The target is the chemotaxis protein CheE from Phenylobacterium.

Target sequence: MSEAEFVKVKYRLSEQVAQPGGMTAGLASDRAQRELAAHAGDAMKSLGHMIGRLEVMCREKTAALDTVYEEGSTILDIAGVFNKRVLCDACYSLCELVDRQRTHNRADWASIGVHVNAMRMLWSKDDADPATMKSVVDGLWAITDRLNP

Starting minibinder sequence: GLRDDVRAALEPYASPASIERIADSIQPYIDEFEELRAAGLDVRARIAPPDDEILYVLLVAFDPRTHRPLAASLFKFPMDN

Backbone model:
Amino acid sequence: MSEAEFVKVKYRLSEQVAQPGGMTAGLASDRAQRELAAHAGDAMKSLGHMIGRLEVMCREKTAALDTVYEEGSTILDIAGVFNKRVLCDACYSLCELVDRQRTHNRADWASIGVHVNAMRMLWSKDDADPATMKSVVDGLWAITDRLNP
Amino acid sequence: GLRDDVRAALEPYASPASIERIADSIQPYIDEFEELRAAGLDVRARIAPPDDEILYVLLVAFDPRTHRPLAASLFKFPMDN
Repeated sequence: MSEAEFVKVKYRLSEQVAQPGGMTAGLASDRAQRELAAHAGDAMKSLGHMIGRLEVMCREKTAALDTVYEEGSTILDIAGVFNKRVLCDACYSLCELVDRQRTHNRADWASIGVHVNAMRMLWSKDDADPATMKSVVDGLWAITDRLNP
Repeated sequence: GLRDDVRAALEPYASPASIERIADSIQPYIDEFEELRAAGLDVRARIAPPDDEILYVLLVAFDPRTHRPLAASLFKFPMDN
């Protein structure tokens, strides 16, 4: 007999912010973030698996760019919910890179690979020096920005 | 709609029957997030299995200008496949 477990983490902000005199968006967001933090460990495991799938795609070089984009977009959204901002920034660069490659109808697996390698490093060293993390993300954007939108 | 987004996200992880059961059980939240989408938020359904035993289903609404999360609901289901 299978039994579903519902872990409901409600992050409800817009209703109160939209009303005059309501609770500020920052305050409601902070409470919701604390409730989500209980699941951060599982979220990091999931993100690790998703990065792993991107690593396979980079080794095999056979995936469609749409598949790379969707995986990157999923990582971005989950990392955002769990406040993994540096990883989010790297994911954003990857998604933008892939979108620009689609627009120019050419895949460049070397540049995708550099992004995925950086994402793995940022994921594994979540507590690394902020200046080092910023330098890595800036390098990713330099790669992405060589290709016009 | 968002129910189709949930189905598409679950397809790699669950049978069609399981997908419908999961979607049915969270339908009230799907309806709520559809209202947020109609109000202009960027709403996504994401699946985040941490291991071979568990599906985490995430409904999330983002501010489309900042990509800041404004609402989220997380659901845990056994991976029954």

All structures and outcomes here are computed predictions, and none rests on a measured affinity.

Round 1 makes the mutation A71G in strand 3 of the binder. The prediction is that it leaves binding about unchanged from the baseline, the best design so far. A71 only grazes target Y11, and G71 makes similarly faint contact with target V9 and Y11, while binder P50 stops packing against target K45. The alanine methyl group appears to contribute little, and the starting design remains the baseline.

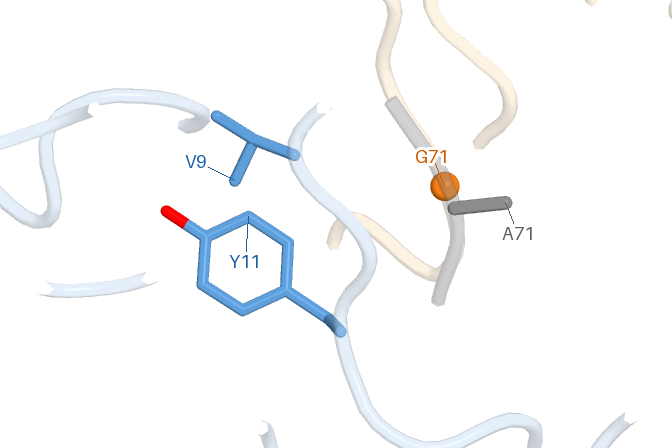
Binder mutation A71G with target V9 and Y11, showing the old side chain in gray, the new one in orange and target residues in blue. Throughout, dashed lines are the polar contacts of just the one model drawn; a bond that most other predictions lack is treated as absent in the text.

Round 2 tries L74F, further along strand 3. The predicted binding verdict is steady. L74 packs against target H39 and shares a backbone hydrogen bond with target K8. F74 gives up both and rests on a nonpolar patch formed by target V9, L36, V81 and F82. The new packing plausibly offsets what is lost, suggesting that either large hydrophobic side chain can serve here. The baseline keeps leucine.

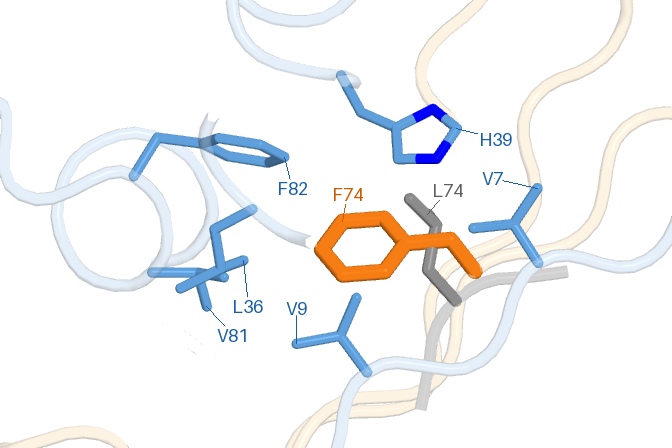
Binder mutation L74F with target V7, V9, L36, H39, V81 and F82.

Round 3 places L74T at the same position. For this variant, we'd expect binding to be far weaker than the baseline's. T74 keeps the backbone pairing with target K8 and adds a hydrogen bond to the backbone of target V7, but no longer packs against target H39. Elsewhere, the hydrogen bonds from binder P50 to target H49 and from binder Y56 to target D42 disappear, although binder R44 gains packing with target D77 and binder K76 gains a salt bridge to target D42. A short, polar, branched side chain seems a poor substitute for leucine beside a nonpolar patch, and the mutation is dropped.

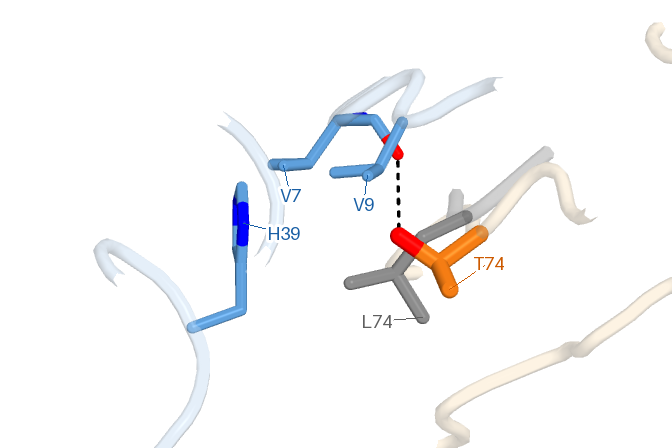
Binder mutation L74T with target V7, V9 and H39.

Round 4 evaluates R46K/K76N, which is predicted to hurt binding badly. In the baseline, R46 on strand 1 hydrogen-bonds to target S73 and T74, lies against T74 and D77, and forms a salt bridge with D77. Binder K76 on strand 3 packs against target E5 and V7, and holds E5 through both a backbone hydrogen bond and a salt bridge. The variant cannot be placed reliably on the target, so its contacts are unknown. Lysine lacks arginine's broad array of hydrogen-bond donors and asparagine lacks lysine's charge, so either mutation could be responsible. Neither is kept.

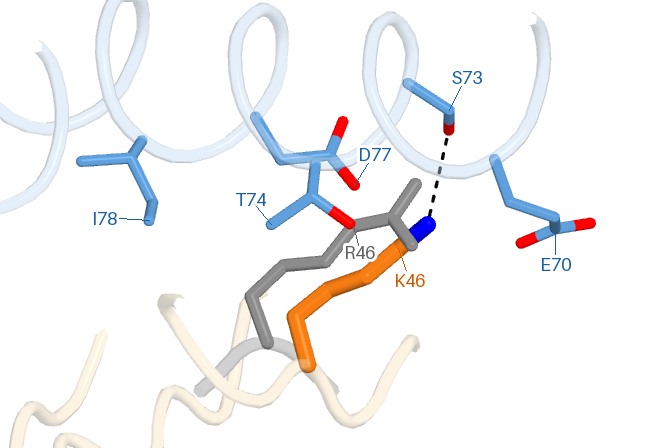
Binder mutation R46K with target E70, S73, T74, D77 and I78.

Round 5 introduces L74A. The expectation is that it weakens binding. Where leucine packs against target H39 and pairs with the backbone of target K8, alanine only brushes target F6 through V9. Binder L58 also loses its packing with target V81, while binder R44 gains some with target D77. Together, the variants at position 74 suggest that hydrophobic bulk matters, and that a small nonpolar group costs less than threonine does. Leucine stays.

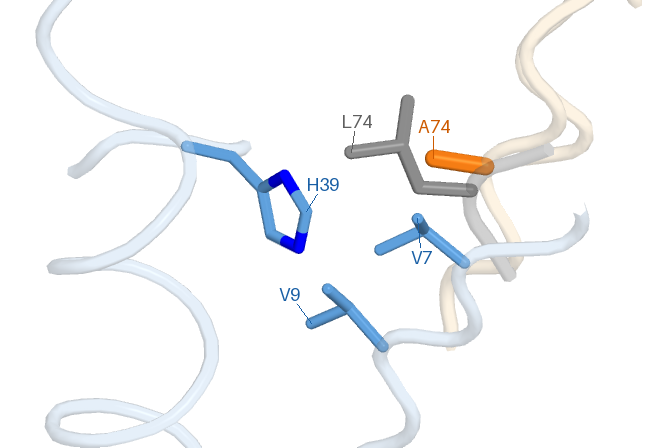
Binder mutation L74A with target V7, V9 and H39.

Round 6 puts L58R into strand 2. The computed verdict on binding is much worse. L58 rests against target V81, whereas the arginine variant has no dependable modelled pose. A likely reason is that a long, charged side chain is costly to bury against this nonpolar part of the target. The baseline is unchanged.

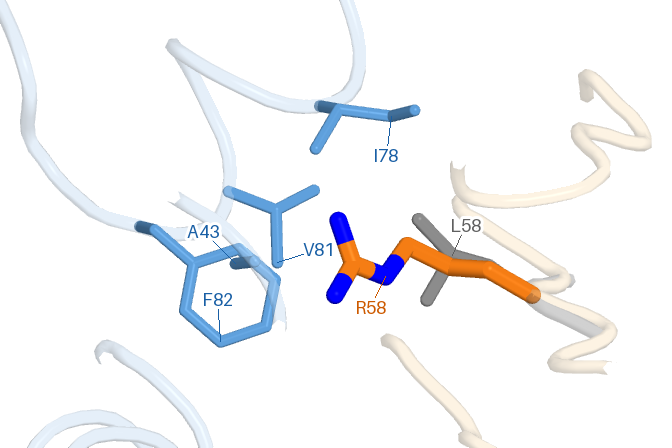
Binder mutation L58R, laid onto the earlier design's pose, with target A43, I78, V81 and F82.

Round 7 reverses a charge in strand 1 with R46E. We'd expect this variant to bind far more weakly than the baseline. E46 still hydrogen-bonds to target T74 and packs against T74 and D77, but the hydrogen bond to target S73 is gone, and the salt bridge to D77 gives way to two negative charges close together. This single mutation points to charge complementarity as an important part of what R46 supplies. Arginine is retained.

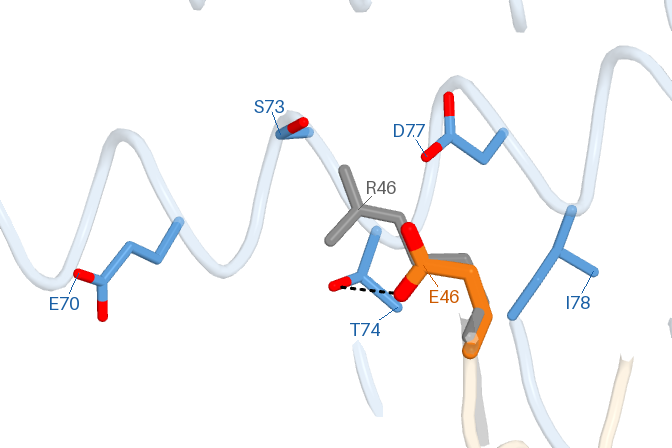
Binder mutation R46E with target E70, S73, T74, D77 and I78.

Round 8 evaluates A72M/P78E in strand 3, a pair predicted to help binding. A72 has only glancing contact with target V9, K10 and Y11, as does P78 with target S2, E3 and A4. In the variant the binder shifts, bringing M72 against target L36 and E78 against target S14, while binder L70 leaves target L13. Methionine can reach a hydrophobic surface that alanine cannot, and replacing proline may relax the strand, but the two contributions cannot be separated. Both mutations enter the new baseline.

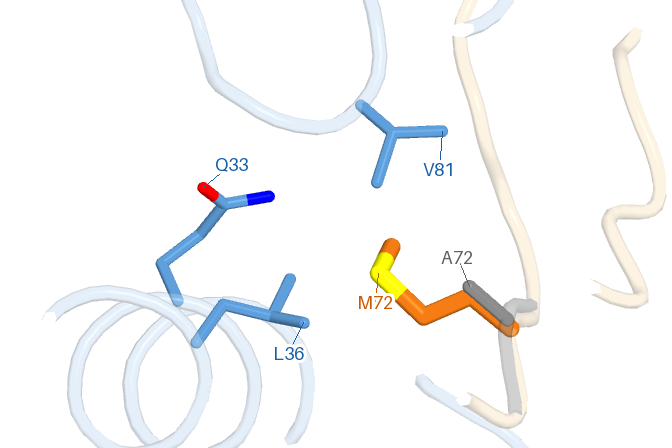
Binder mutation A72M, with the old binder laid onto the new pose, beside target Q33, L36 and V81.

Round 9 combines S18L/I54N. The prediction is that the pair greatly weakens binding. S18 in helix 2 has no consistent contact with the target, and I54 in strand 2 only skims target D42. The variant yields no trustworthy pose, and the old contacts do not explain so large a loss. One possibility is that the mutations disturb the binder's own fold. Both are discarded.

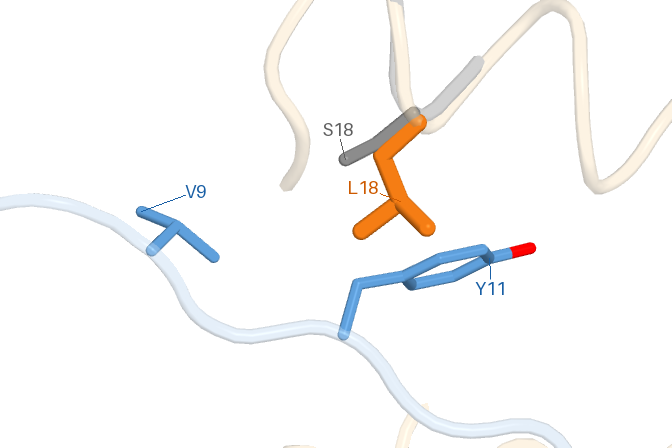
Binder mutation S18L, laid onto the earlier design's pose, with target V9 and Y11.

Round 10 tries I22V/P69S, in helix 2 and a loop respectively. The modelled binding verdict is worse. I22 has no stable target contact, but V22 packs against target F6 as the binder moves. P69 lightly touches target G80, and S69 does the same with G80 and V81. Binder E32 gains a hydrogen bond to target S14, and binder F62 and F77 gain packing with target V81 and F6 respectively. These added contacts do not account for the decline, which might come from looser internal packing or a more flexible loop. Neither mutation is carried forward.

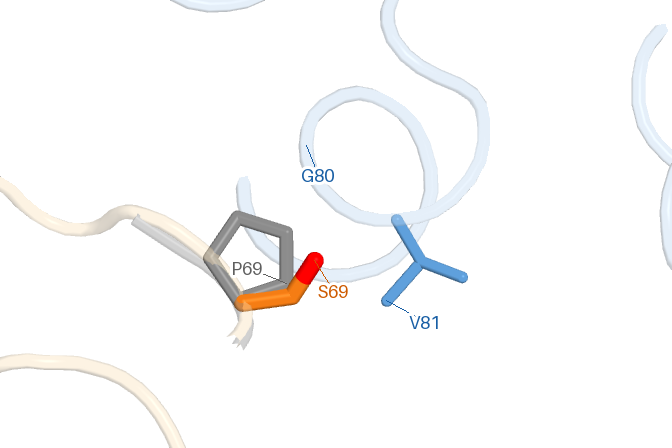
Binder mutation P69S, with the old binder laid onto the new pose, beside target G80 and V81.

Round 11 makes R44N in strand 1. For this variant, we'd expect binding on par with the baseline's. The salt bridge from R44 to target D77 becomes a hydrogen bond from N44, the pose changes, and binder L74 loses the packing it has with target L36 in the baseline. A neutral polar group seems sufficient here, perhaps because binder R46 still offers a positive charge nearby. The baseline keeps R44.

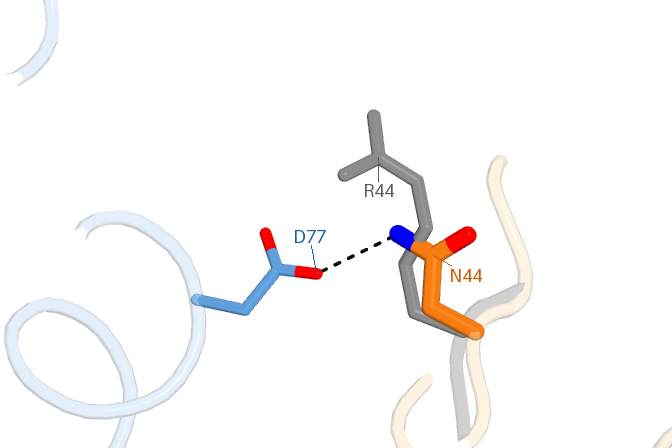
Binder mutation R44N, with the old binder laid onto the new pose, beside target D77.

Round 12 evaluates L70A in strand 3, which is predicted neither to help nor to hurt binding. In this baseline L70 has no lasting contact with the target, and A70 makes none either. The binder repositions and its M72 picks up packing with target V81. Leucine's bulk appears dispensable here, but the mutation brings no clear gain and is not adopted.

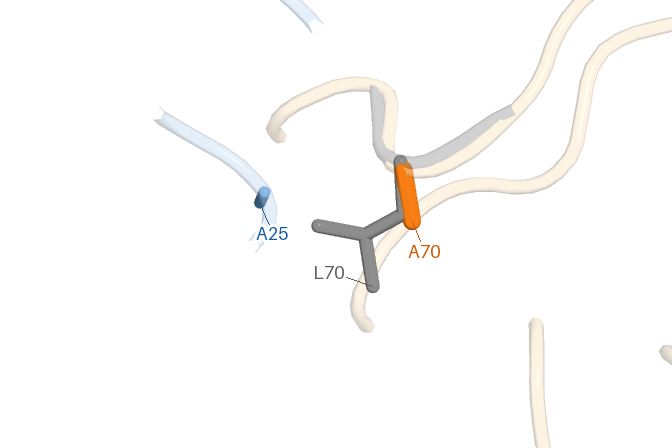
Binder mutation L70A, with the old binder laid onto the new pose, beside target A25.

Round 13 introduces E32H in helix 2. The expectation is that binding stays about the same. Although E32 forms a salt bridge with target K10 in the starting design, it has no regular partner in the current baseline, and neither does H32, which probably explains the tolerance. As the pose shifts, binder M72 gains contact with target V81 and binder L74 loses contact with target L36. E32 stays.

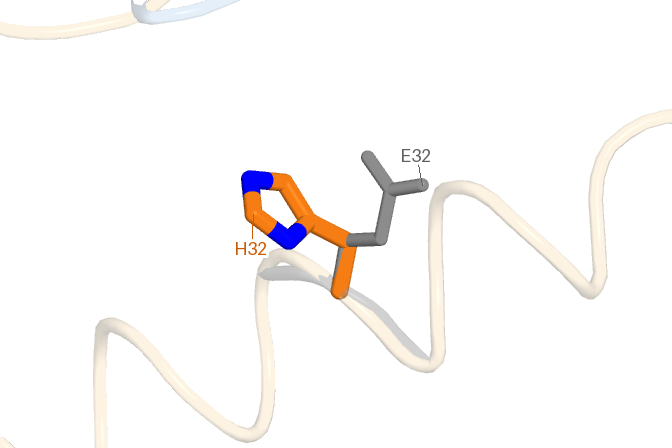
Binder mutation E32H, with the old binder laid onto the new pose and no target residue close enough to be drawn.

Round 14 makes P49A in the loop after strand 1. The predicted binding verdict is improved. P49 only grazes target S46 and H49, whereas A49 forms a hydrogen bond to S46 through its backbone. The binder moves, and its L74 comes away from target L36. Removing the proline ring may let the loop settle more comfortably against the target helix. P49A joins the baseline.

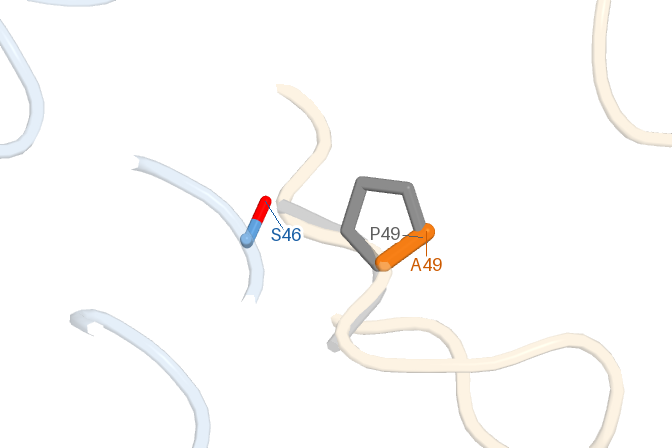
Binder mutation P49A, with the old binder laid onto the new pose, beside target S46.

Round 15 tries R21V in helix 2. We'd expect this variant to bind about as well as the baseline. R21 has only marginal contact with target M1, and V21 has no persistent contact at all. The position appears to be peripheral, and the mutation is left out.

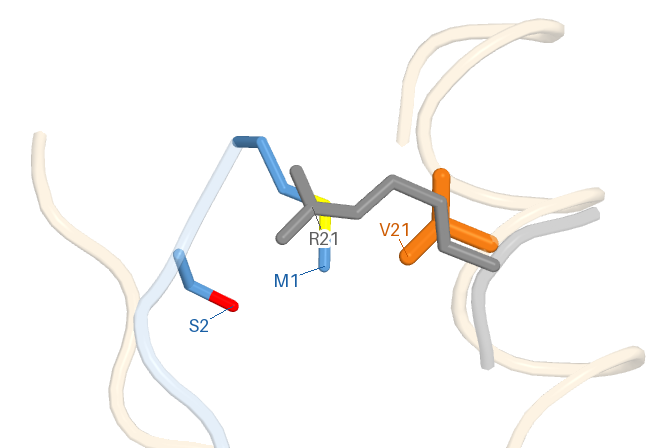
Binder mutation R21V with target M1 and S2.

Round 16 evaluates A48I in strand 1, which is computed to help binding. A48 scarcely reaches target S46, M50 and I78. After a shift in pose, I48 packs against target A43, S46, I78 and F82. The larger side chain probably fills a mostly nonpolar hollow that alanine leaves open. A48I is kept.

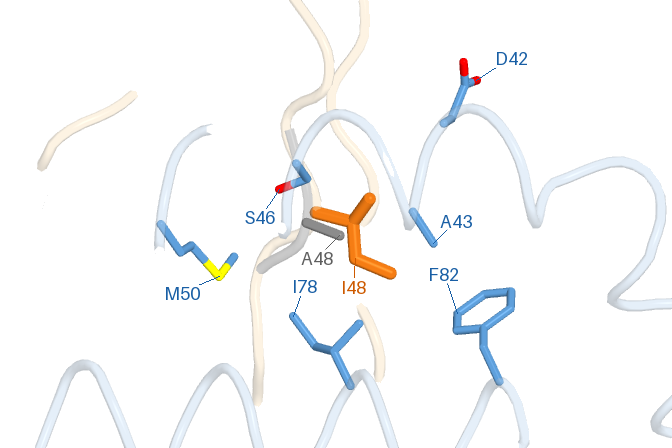
Binder mutation A48I with target D42, A43, S46, M50, I78 and F82.

The best design overall is the starting binder with A48I/P49A/A72M/P78E. It is predicted to bind far better than the start, and its interface is modelled with confidence.

Final sequence: GLRDDVRAALEPYASPASIERIADSIQPYIDEFEELRAAGLDVRARIIAPDDEILYVLLVAFDPRTHRPLAMSLFKFEMDN

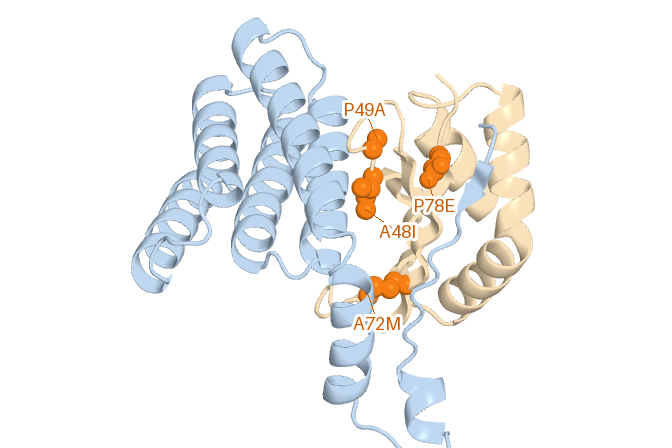
The whole final complex, with the target in pale blue, the binder in pale orange and the side chains that differ from the start as orange spheres.

Against CheE, the predictions favor a binder that covers the nonpolar surface around target L36, A43, I78, V81 and F82 and complements the acidic residues beside it. On the binder, that means isoleucine over alanine at 48, hydrophobic L58 and V60 against target V81, and leucine or phenylalanine at 74. M72 also covers this surface, although its benefit is seen only together with E78, which ends up near the like-charged target E5. Binder position 46 favors arginine, which in the final model forms salt bridges with target E70 and D77 and hydrogen bonds with target S73 and T74. Alanine is preferred to proline at 49, where the backbone bonds to target S46.

Around this center, binder Y56 hydrogen-bonds to target H39 and D42, and binder F75 and F77 pack against target F6, though no round varies them. Binder positions 21, 32, 44, 70 and 71 tolerate the one substitution tried at each, with the caveat that E32 forms salt bridges with target K10 and R12 in the final pose. The predictions argue against a negative charge at 46, arginine at 58, and small or polar side chains at 74. They also disfavor R46K/K76N, S18L/I54N and I22V/P69S as pairs, without showing which member of each is responsible.